Client: My starting design is an antibody Fv against an ArnR1-like winged helix-turn-helix domain-containing protein from a Thermoprotei archaeon. How does it sit?

Target: MKKRSAYDIYADVLKVVKALGYASITKISYGAELPVDRAKKAVNVLLRAGLLEKRVKGGRVFYTVTGRGLEYLEIYFKLKEYLKNVEKSTSNQY

Starting Fv: VH: QVQLVQSGAEVKKPGASVKVSCKASGYTFTNSFIHWVRQAPGQGLEWMGETPPGGYPPTYNEKFKGKATMTRDTSTSTAYMELSSLRSEDTAVYYCTIESMDRPGMTYWGQGTLVTVSS VL: DIVMTQTPLSLSVTPGQPASISCRSSQSLLHDDGYNYLEWYLQKPGQSPKLLIYKASNRASGVPDRFSGSGSGTGFTLKISRVEAEDVGVYYCFQTLVYPYTFGGGTKLEIK

Modelled complex:
């Protein structure tokens, strides 16, 4: 598995939760390819930053993406887009 | 505006089955819990169960396990509840309701479907 | 199951006067997140129920400010500061902390 930066991990978590509409920690762990303890740590950071929101249903906890979380994803993809052509240029020099 | 339109009243004999439909307009089910609530004539409200978003299985009130089957079809924005092996005590109005992930509480309610079970 | 007990069973109120409805739960509805998972619903005659209050004290959209919810743990109150004719119906409390979700038995509000 390719090593991810913290910002890549947060984007992966937010994408999983966005795609599901809501998600349990187990679905996040699976979809973001993280061990459960690492998924919990990432979710806690995202909750504190206001990028995820917690919801309790029948004693179980679920997470949803906030408007700020969607903004994070937009910014993240924009940043990745800016570097895309540099990687392309480097590749083509082979 | 969101509207929930349920299928019409049904009269059934004991032992039969009935499938109540609940169609949403102006809304899609993708981020919603769909609850079913019943009300026997002259009685209070009783929560029967819910279907969650995201492919999770339904959660039933244990009282209705084996009696009720709750499904949804997101392509048609329609929820279903099937009641099997009907008895006279199943006579009630059955409501579908929507609770969104964004707003707590059962905000949108269908008009109710009266199911009458008589011999 | 969490048993939800409402008092009174019925209530007759002169228009313009306050009304108060109590709901007690057999277990605490307070979650570790600091919220009480208690809702109030009104069913007007011949109509489907309508959400009034969520998380014990938050008014749902479009609900007049004469309605207020309070309480914590096992005891909750719905207050109507000035009852109007349109407030007639049956009021239900409802817990969403623990499956199965359970309603109170209802409180009928009538106008004198």
């Amino acid at each position: 598995m390719k090593k991810r930066s913290a910002y890549d991990i947060y984007a992966d978590v937010l994408k999983v939760v966005k795609a599901l509409g809501y998600a349990s920690i187990t679905k996040i762990s699976y979809g973001a390819e993280l061990p459960v303890d690492r998924a919990k740590k990432a979710v806690n950071v995202l909750l504190r930053a206001g990028l995820l929101e917690k919801r309790v249903k029948g004693g179980r906890v679920f997470y949803t993406v906030t408007g700020r979380g969607l903004e994070y994803l937009e910014i993240y993809f924009k940043l990745k887009e800016y570097l895309k052509n540099v990687e392309k240029s480097t590749s083509n020099q082979y | 505006q969101v509207q929930l339109v349920q299928s019409g009243a049904e009269v059934k004999k004991p032992g039969a089955s009935v499938k109540v439909s609940c169609k949403a307009s102006g809304y899609t089910f993708t981020n919603s819990f769909i609850h079913w609530v019943r009300q026997a004539p002259g009685q209070g409200l009783e929560w029967m169960g819910e279907t969650p978003p995201g492919g999770y299985p339904p959660t039933y009130n244990e009282k209705f396990k084996g009696k009720a089957t709750m499904t949804r079809d997101t392509s048609t924005s329609t929820a279903y509840m099937e009641l099997s092996s009907l008895r006279s005590e199943d006579t009630a109005v059955y409501y579908c309701t929507i609770e969104s992930m964004d707003r707590p509480g059962m905000t949108y309610w269908g008009q109710g479907t009266l199911v009458t079970v008589s011999s | 199951d969490i048993v939800m007990t409402q008092t009174p069973l019925s209530l007759s109120v002169t228009p313009g006067q306050p009304a108060s409805i109590s709901c007690r739960s057999s277990q605490s509805l307070l979650h570790d997140d600091g919220y009480n998972y208690l809702e109030w619903y009104l069913q007007k005659p011949g109509q489907s129920p309508k959400l009034l209050i969520y998380k014990a004290s938050n008014r749902a959209s479009g609900v007049p400010d004469r309605f207020s919810g309070s309480g914590s743990g096992t005891g909750f109150t719905l207050k109507i500061s000035r009852v109007e004719a349109e407030d007639v119906g049956v009021y239900y409390c409802f817990q969403t902390l623990v499956y199965p979700y359970t309603f109170g038995g209802g409180t009928k509000l009538e106008i004198k």

Consultant: It grips the target's strand and loop from R55 to G59, plus Y22. HC E50 forms a salt bridge with K57, and HC E99 with R55 and K57. Heavy-chain side chains surround Y22, while the light chain covers V56, G58 and G59.

Numbering is sequential along each chain; HC and LC mark the binder's heavy and light chains, and unprefixed residues are the target's. All structures and effects here are computed predictions, assessed at the interface rather than measured.

Client: What about HC P52A with LC H31W? The proline rests on Y22, the histidine on V56.

Consultant: That design is a poorer predicted binder than the starting baseline. Its placement is uncertain, so new contacts can't be assigned. Alanine may loosen the loop beside Y22, or tryptophan may crowd V56.

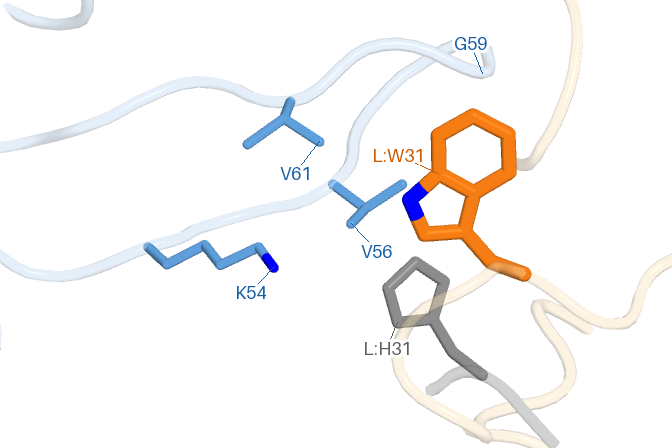
LC H31W near V56 and G59, with the old side chain gray, the new one orange and target residues blue. These views use one predicted model apiece and draw its polar contacts as dashes; a bond that most other predictions lack is treated as absent in the text.

Client: And HC Y56F with HC D102E? The tyrosine packs on Y22 and K27 and hydrogen-bonds to S24; the aspartate grazes R55.

Consultant: Predicted binding is poorer, with no dependable pose. Phenylalanine lacks the hydroxyl available to S24, which may matter, though the longer acid could also contribute.

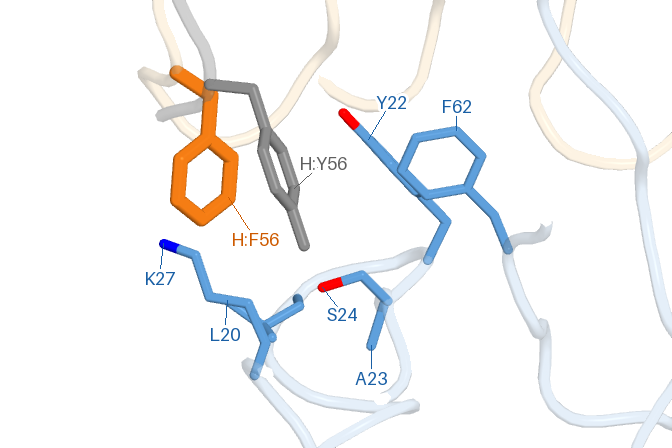
HC Y56F, overlaid on the earlier pose, near Y22, S24 and K27.

Client: How do LC Y99R and LC Y101R fare? Both tyrosines lie against G58, and LC Y101 hydrogen-bonds to its backbone.

Consultant: They make a poorer predicted binder, whose position is unresolved. Glycine exposes backbone that flat rings can cover, and added positive charge probably suits the neighbourhood of K57 and R60 badly.

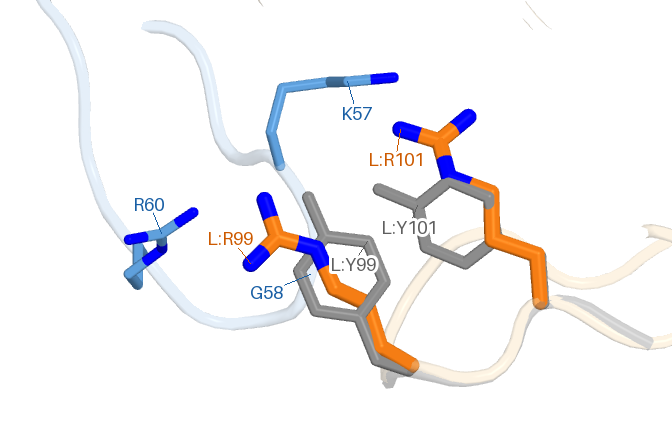
LC Y99R and LC Y101R, overlaid on the earlier pose, near K57, G58 and R60.

Client: Suppose HC Y56W replaces the tyrosine at Y22, S24 and K27, while HC E99Y replaces the acid bridging R55 and K57.

Consultant: The result is a poorer predicted binder with no reliable docking. Tyrosine cannot form those salt bridges, a plausible cost, although the tryptophan's share is unknown.

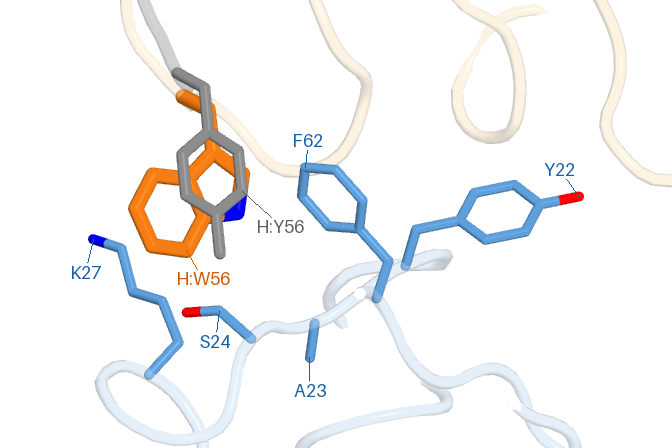
HC Y56W near Y22, S24 and K27.

Client: What of HC Y56L, LC D33Q and LC Y99K? HC Y56 has those same partners, LC D33 brushes K54 and V56, and LC Y99 covers G58.

Consultant: This is a far poorer predicted binder, and its contacts are uncertain. Two rings disappear and the charge shifts positive against a lysine-rich surface; either could hurt.

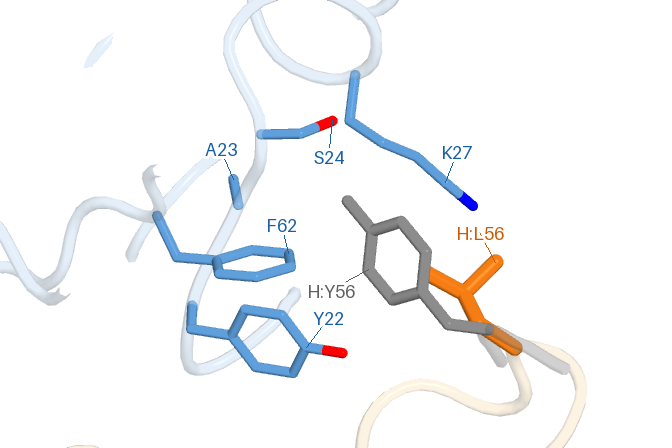
HC Y56L, overlaid on the earlier pose, near Y22, S24 and K27.

Client: Take HC Y56W again, with HC M101Q and LC D33W. The methionine packs on Y22 and T64, its backbone bonding to R55; the aspartate skims K54 and V56.

Consultant: It comes out a poorer predicted binder, without a trustworthy pose. Two bulky tryptophans may be hard to accommodate, and the glutamine can't be judged separately.

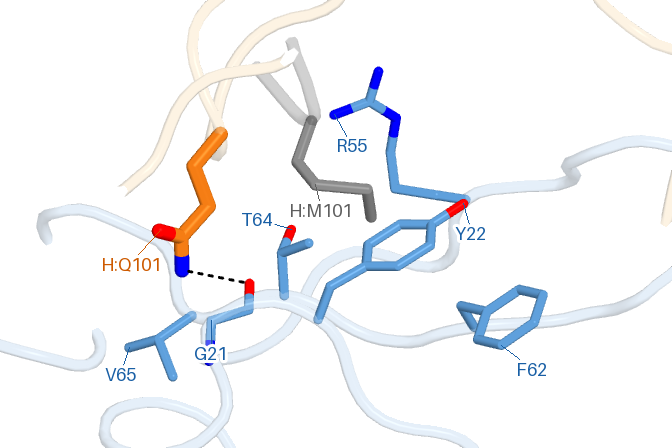
HC M101Q near Y22, R55 and T64.

Client: And HC P53E, HC Y56V and LC L97T? Both heavy-chain residues contact Y22, and LC L97 bonds backbone to backbone with G59.

Consultant: Against the baseline, it is a poorer predicted binder, with no settled orientation. Threonine could keep a backbone bond, so lost packing around Y22 is a likelier, though unproven, explanation.

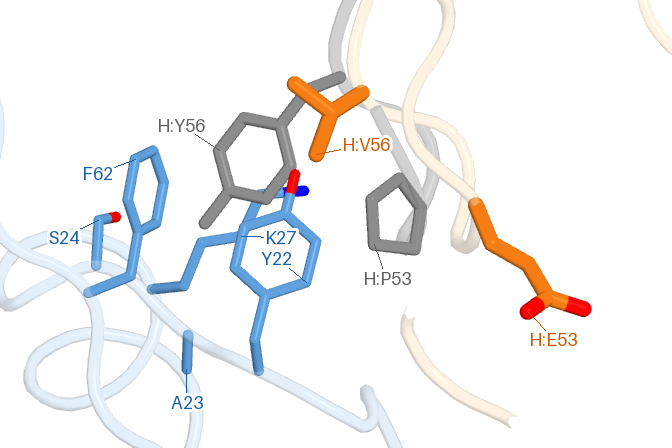
HC Y56V and HC P53E, overlaid on the earlier pose, near Y22, S24 and K27.

Client: What happens with HC G54P and HC R103Y? The glycine only brushes L20 and K27, the arginine R55.

Consultant: Predicted binding is poorer and the placement doubtful. Such faint contacts don't explain it, though proline might distort a turn that glycine permits.

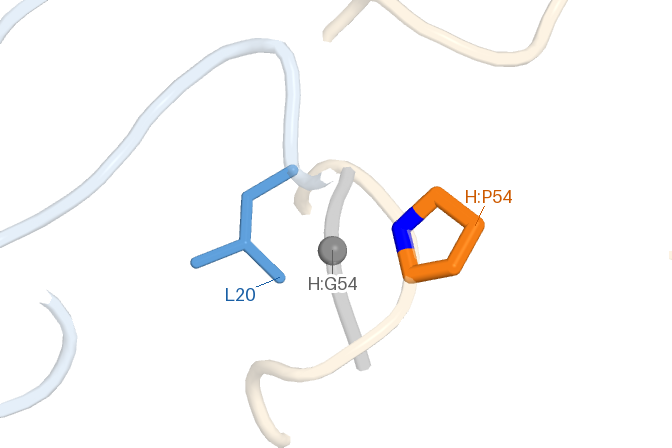
HC G54P near L20.

Client: How about HC T30L, LC Y37L and LC L97T? HC T30 has no consistent partner, LC Y37 lies on V56, and LC L97 makes the G59 backbone bond.

Consultant: The trio gives a poorer predicted binder that can't be placed confidently. Leucine may cover V56 less well than the ring, but no mutation is isolated.

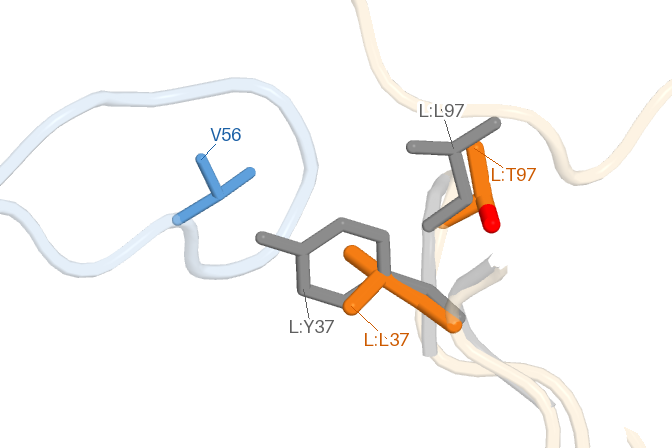
LC L97T and LC Y37L, overlaid on the earlier pose, near V56.

Client: Consider HC S100T, LC Y99F and LC Y101W. The serine's backbone bonds to R55, and the tyrosines meet G58.

Consultant: That is a poorer predicted binder, with unclear contacts, so the starting design remains the baseline. Keeping rings is apparently no guarantee; tyrosine's size or hydroxyl may matter at G58.

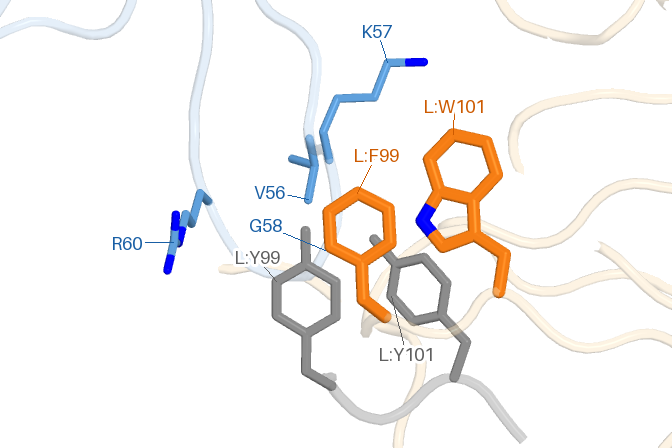
LC Y99F and LC Y101W near K57, G58 and R60.

Client: What about HC M101S, LC Y35D and LC T96S? The methionine contacts Y22, T64 and R55, the tyrosine has no regular partner, and the threonine grazes G58.

Consultant: This design is a far better predicted binder and becomes the baseline. HC S101 keeps the backbone bond to R55, adds one to T64, and hydrogen-bonds to the V65 backbone. LC D35 lightly touches K54, and LC S96 does likewise with V56. Elsewhere, HC D102 gains packing on T66, HC P53 on G21 and HC E50 on K57.

Small, polar serine probably lets the loop settle against the strand, and the added acid may suit this basic surface. The three mutations share the credit.

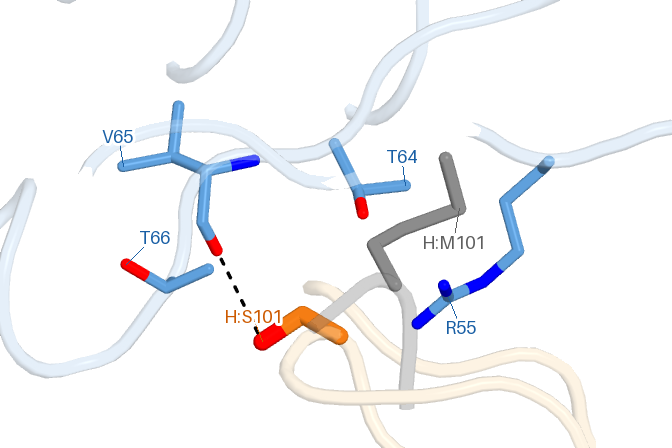
HC M101S near R55, T64 and V65, with the old binder overlaid on the new pose.

Client: On that baseline, what do HC N31Y and HC Y56R do? The asparagine now just reaches L70, and the tyrosine packs only on Y22.

Consultant: Together they give a better predicted binder, and both carry forward. HC Y31 packs on K18, V65 and L70, plausibly covering a nonpolar patch that asparagine hardly reaches. HC R56 still packs on Y22 and hydrogen-bonds to the backbones of L20 and Y22. Its long, hydrogen-donating side chain may suit that loop, but the earlier substitutions here have different companions and a different baseline, so they are no direct comparison.

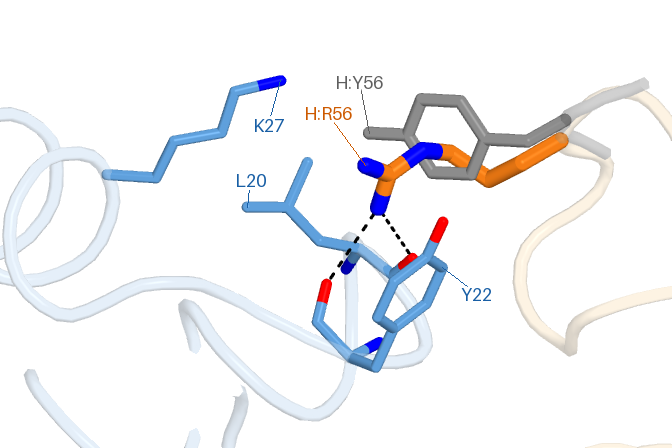
HC Y56R near L20, Y22 and K27.

Client: And HC D102H with HC P104W? The aspartate packs on T66 and hydrogen-bonds to the G67 backbone; the proline rests on R55.

Consultant: The pair yields a poorer predicted binder. HC H102 loses both contacts and merely grazes R55, while HC W104 packs on K54 and R55. Aspartate suits the exposed backbone amides at a helix's start, as at G67, and the tryptophan's extra packing seemingly can't compensate.

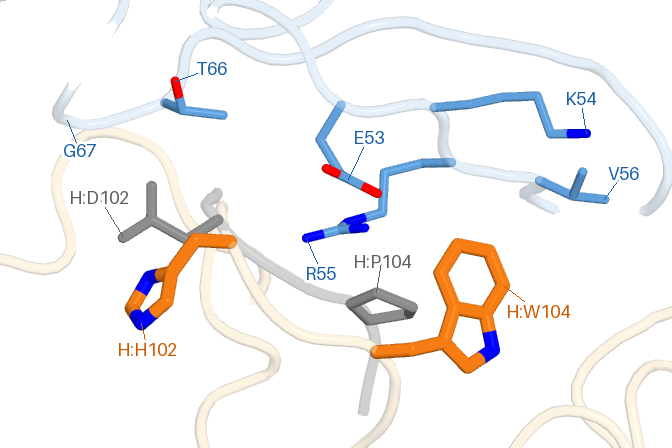
HC D102H and HC P104W near K54, R55, T66 and G67.

Client: What of HC Y31K and HC R103L? The tyrosine covers K18, V65 and L70, and the arginine's backbone bonds to R55.

Consultant: A far poorer predicted binder results, so the baseline stands. HC K31 retains only L70, while HC L103 keeps the backbone bond. That suggests the lost ring, and perhaps repulsion from K18, though leucine may contribute.

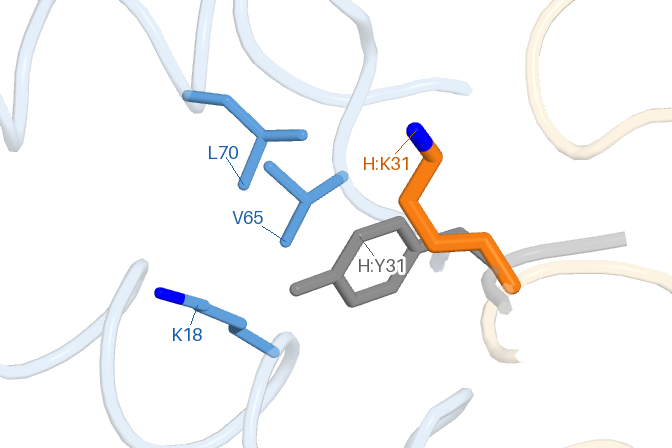
HC Y31K near K18, V65 and L70.

Client: How does HC S100T fare with LC D32S? The serine bonds to R55 through its backbone, and the aspartate has no lasting contact.

Consultant: It is a better predicted binder and takes over as the baseline. HC T100 keeps that bond, LC S32 stays without a steady partner, and HC R103 loses its backbone bond to R55. The contacts don't explain the gain. HC S100T also appears in a poorer design, so its effect alone is unknown.

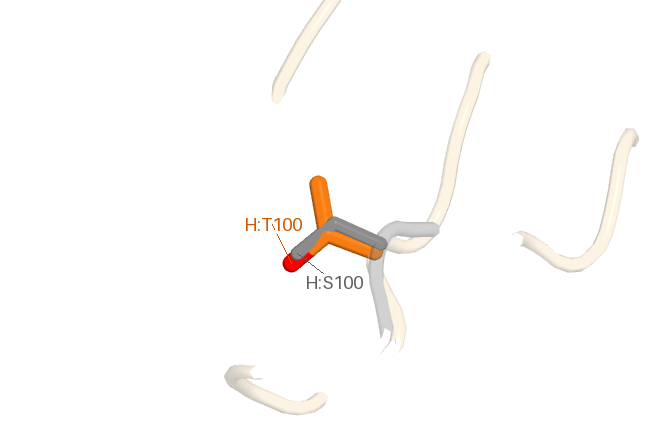
HC S100T, with no target residue close enough to be drawn.

Client: Which design is best overall?

Consultant: That one, a far better predicted binder than the start, with a confidently modelled interface. It carries HC N31Y, HC Y56R, HC S100T, HC M101S, LC D32S, LC Y35D and LC T96S.

Final Fv: VH: QVQLVQSGAEVKKPGASVKVSCKASGYTFTYSFIHWVRQAPGQGLEWMGETPPGGRPPTYNEKFKGKATMTRDTSTSTAYMELSSLRSEDTAVYYCTIETSDRPGMTYWGQGTLVTVSS VL: DIVMTQTPLSLSVTPGQPASISCRSSQSLLHSDGDNYLEWYLQKPGQSPKLLIYKASNRASGVPDRFSGSGSGTGFTLKISRVEAEDVGVYYCFQSLVYPYTFGGGTKLEIK

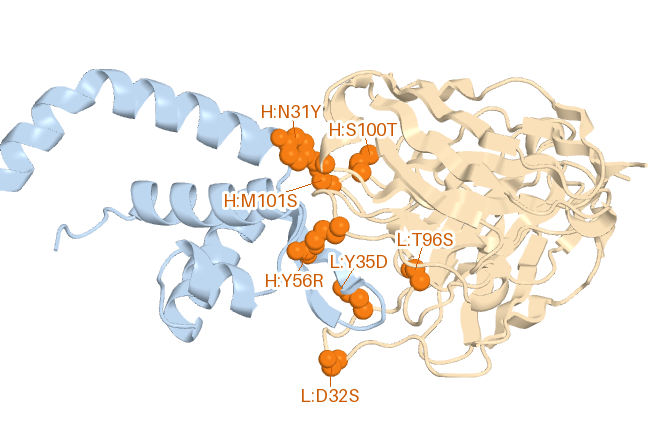
The final complex, with the target pale blue, the binder pale orange and the changed side chains as orange spheres.

Client: So what does this target want from a binder?

Consultant: The predictions favor acids facing its basic strand: HC E50 and HC E99 at K57 and R55, and LC D33 at K54. They favor a small polar residue at HC 101, bonding along R55, T64 and V65, and aspartate at HC 102 beside G67.

Rings suit the packing sites: HC Y31 on K18 and L70, HC F33 and the prolines HC P52 and HC P53 around Y22, LC H31 and LC Y37 on V56, and LC Y99 and LC Y101 at G58. HC 56 accommodates arginine, which reaches the Y22 backbone.

The predictions argue against positive charge facing K18 or the K57 loop, removing the interface acids, and swapping in tryptophan for bulk. Since every design combines mutations, these preferences remain inferences.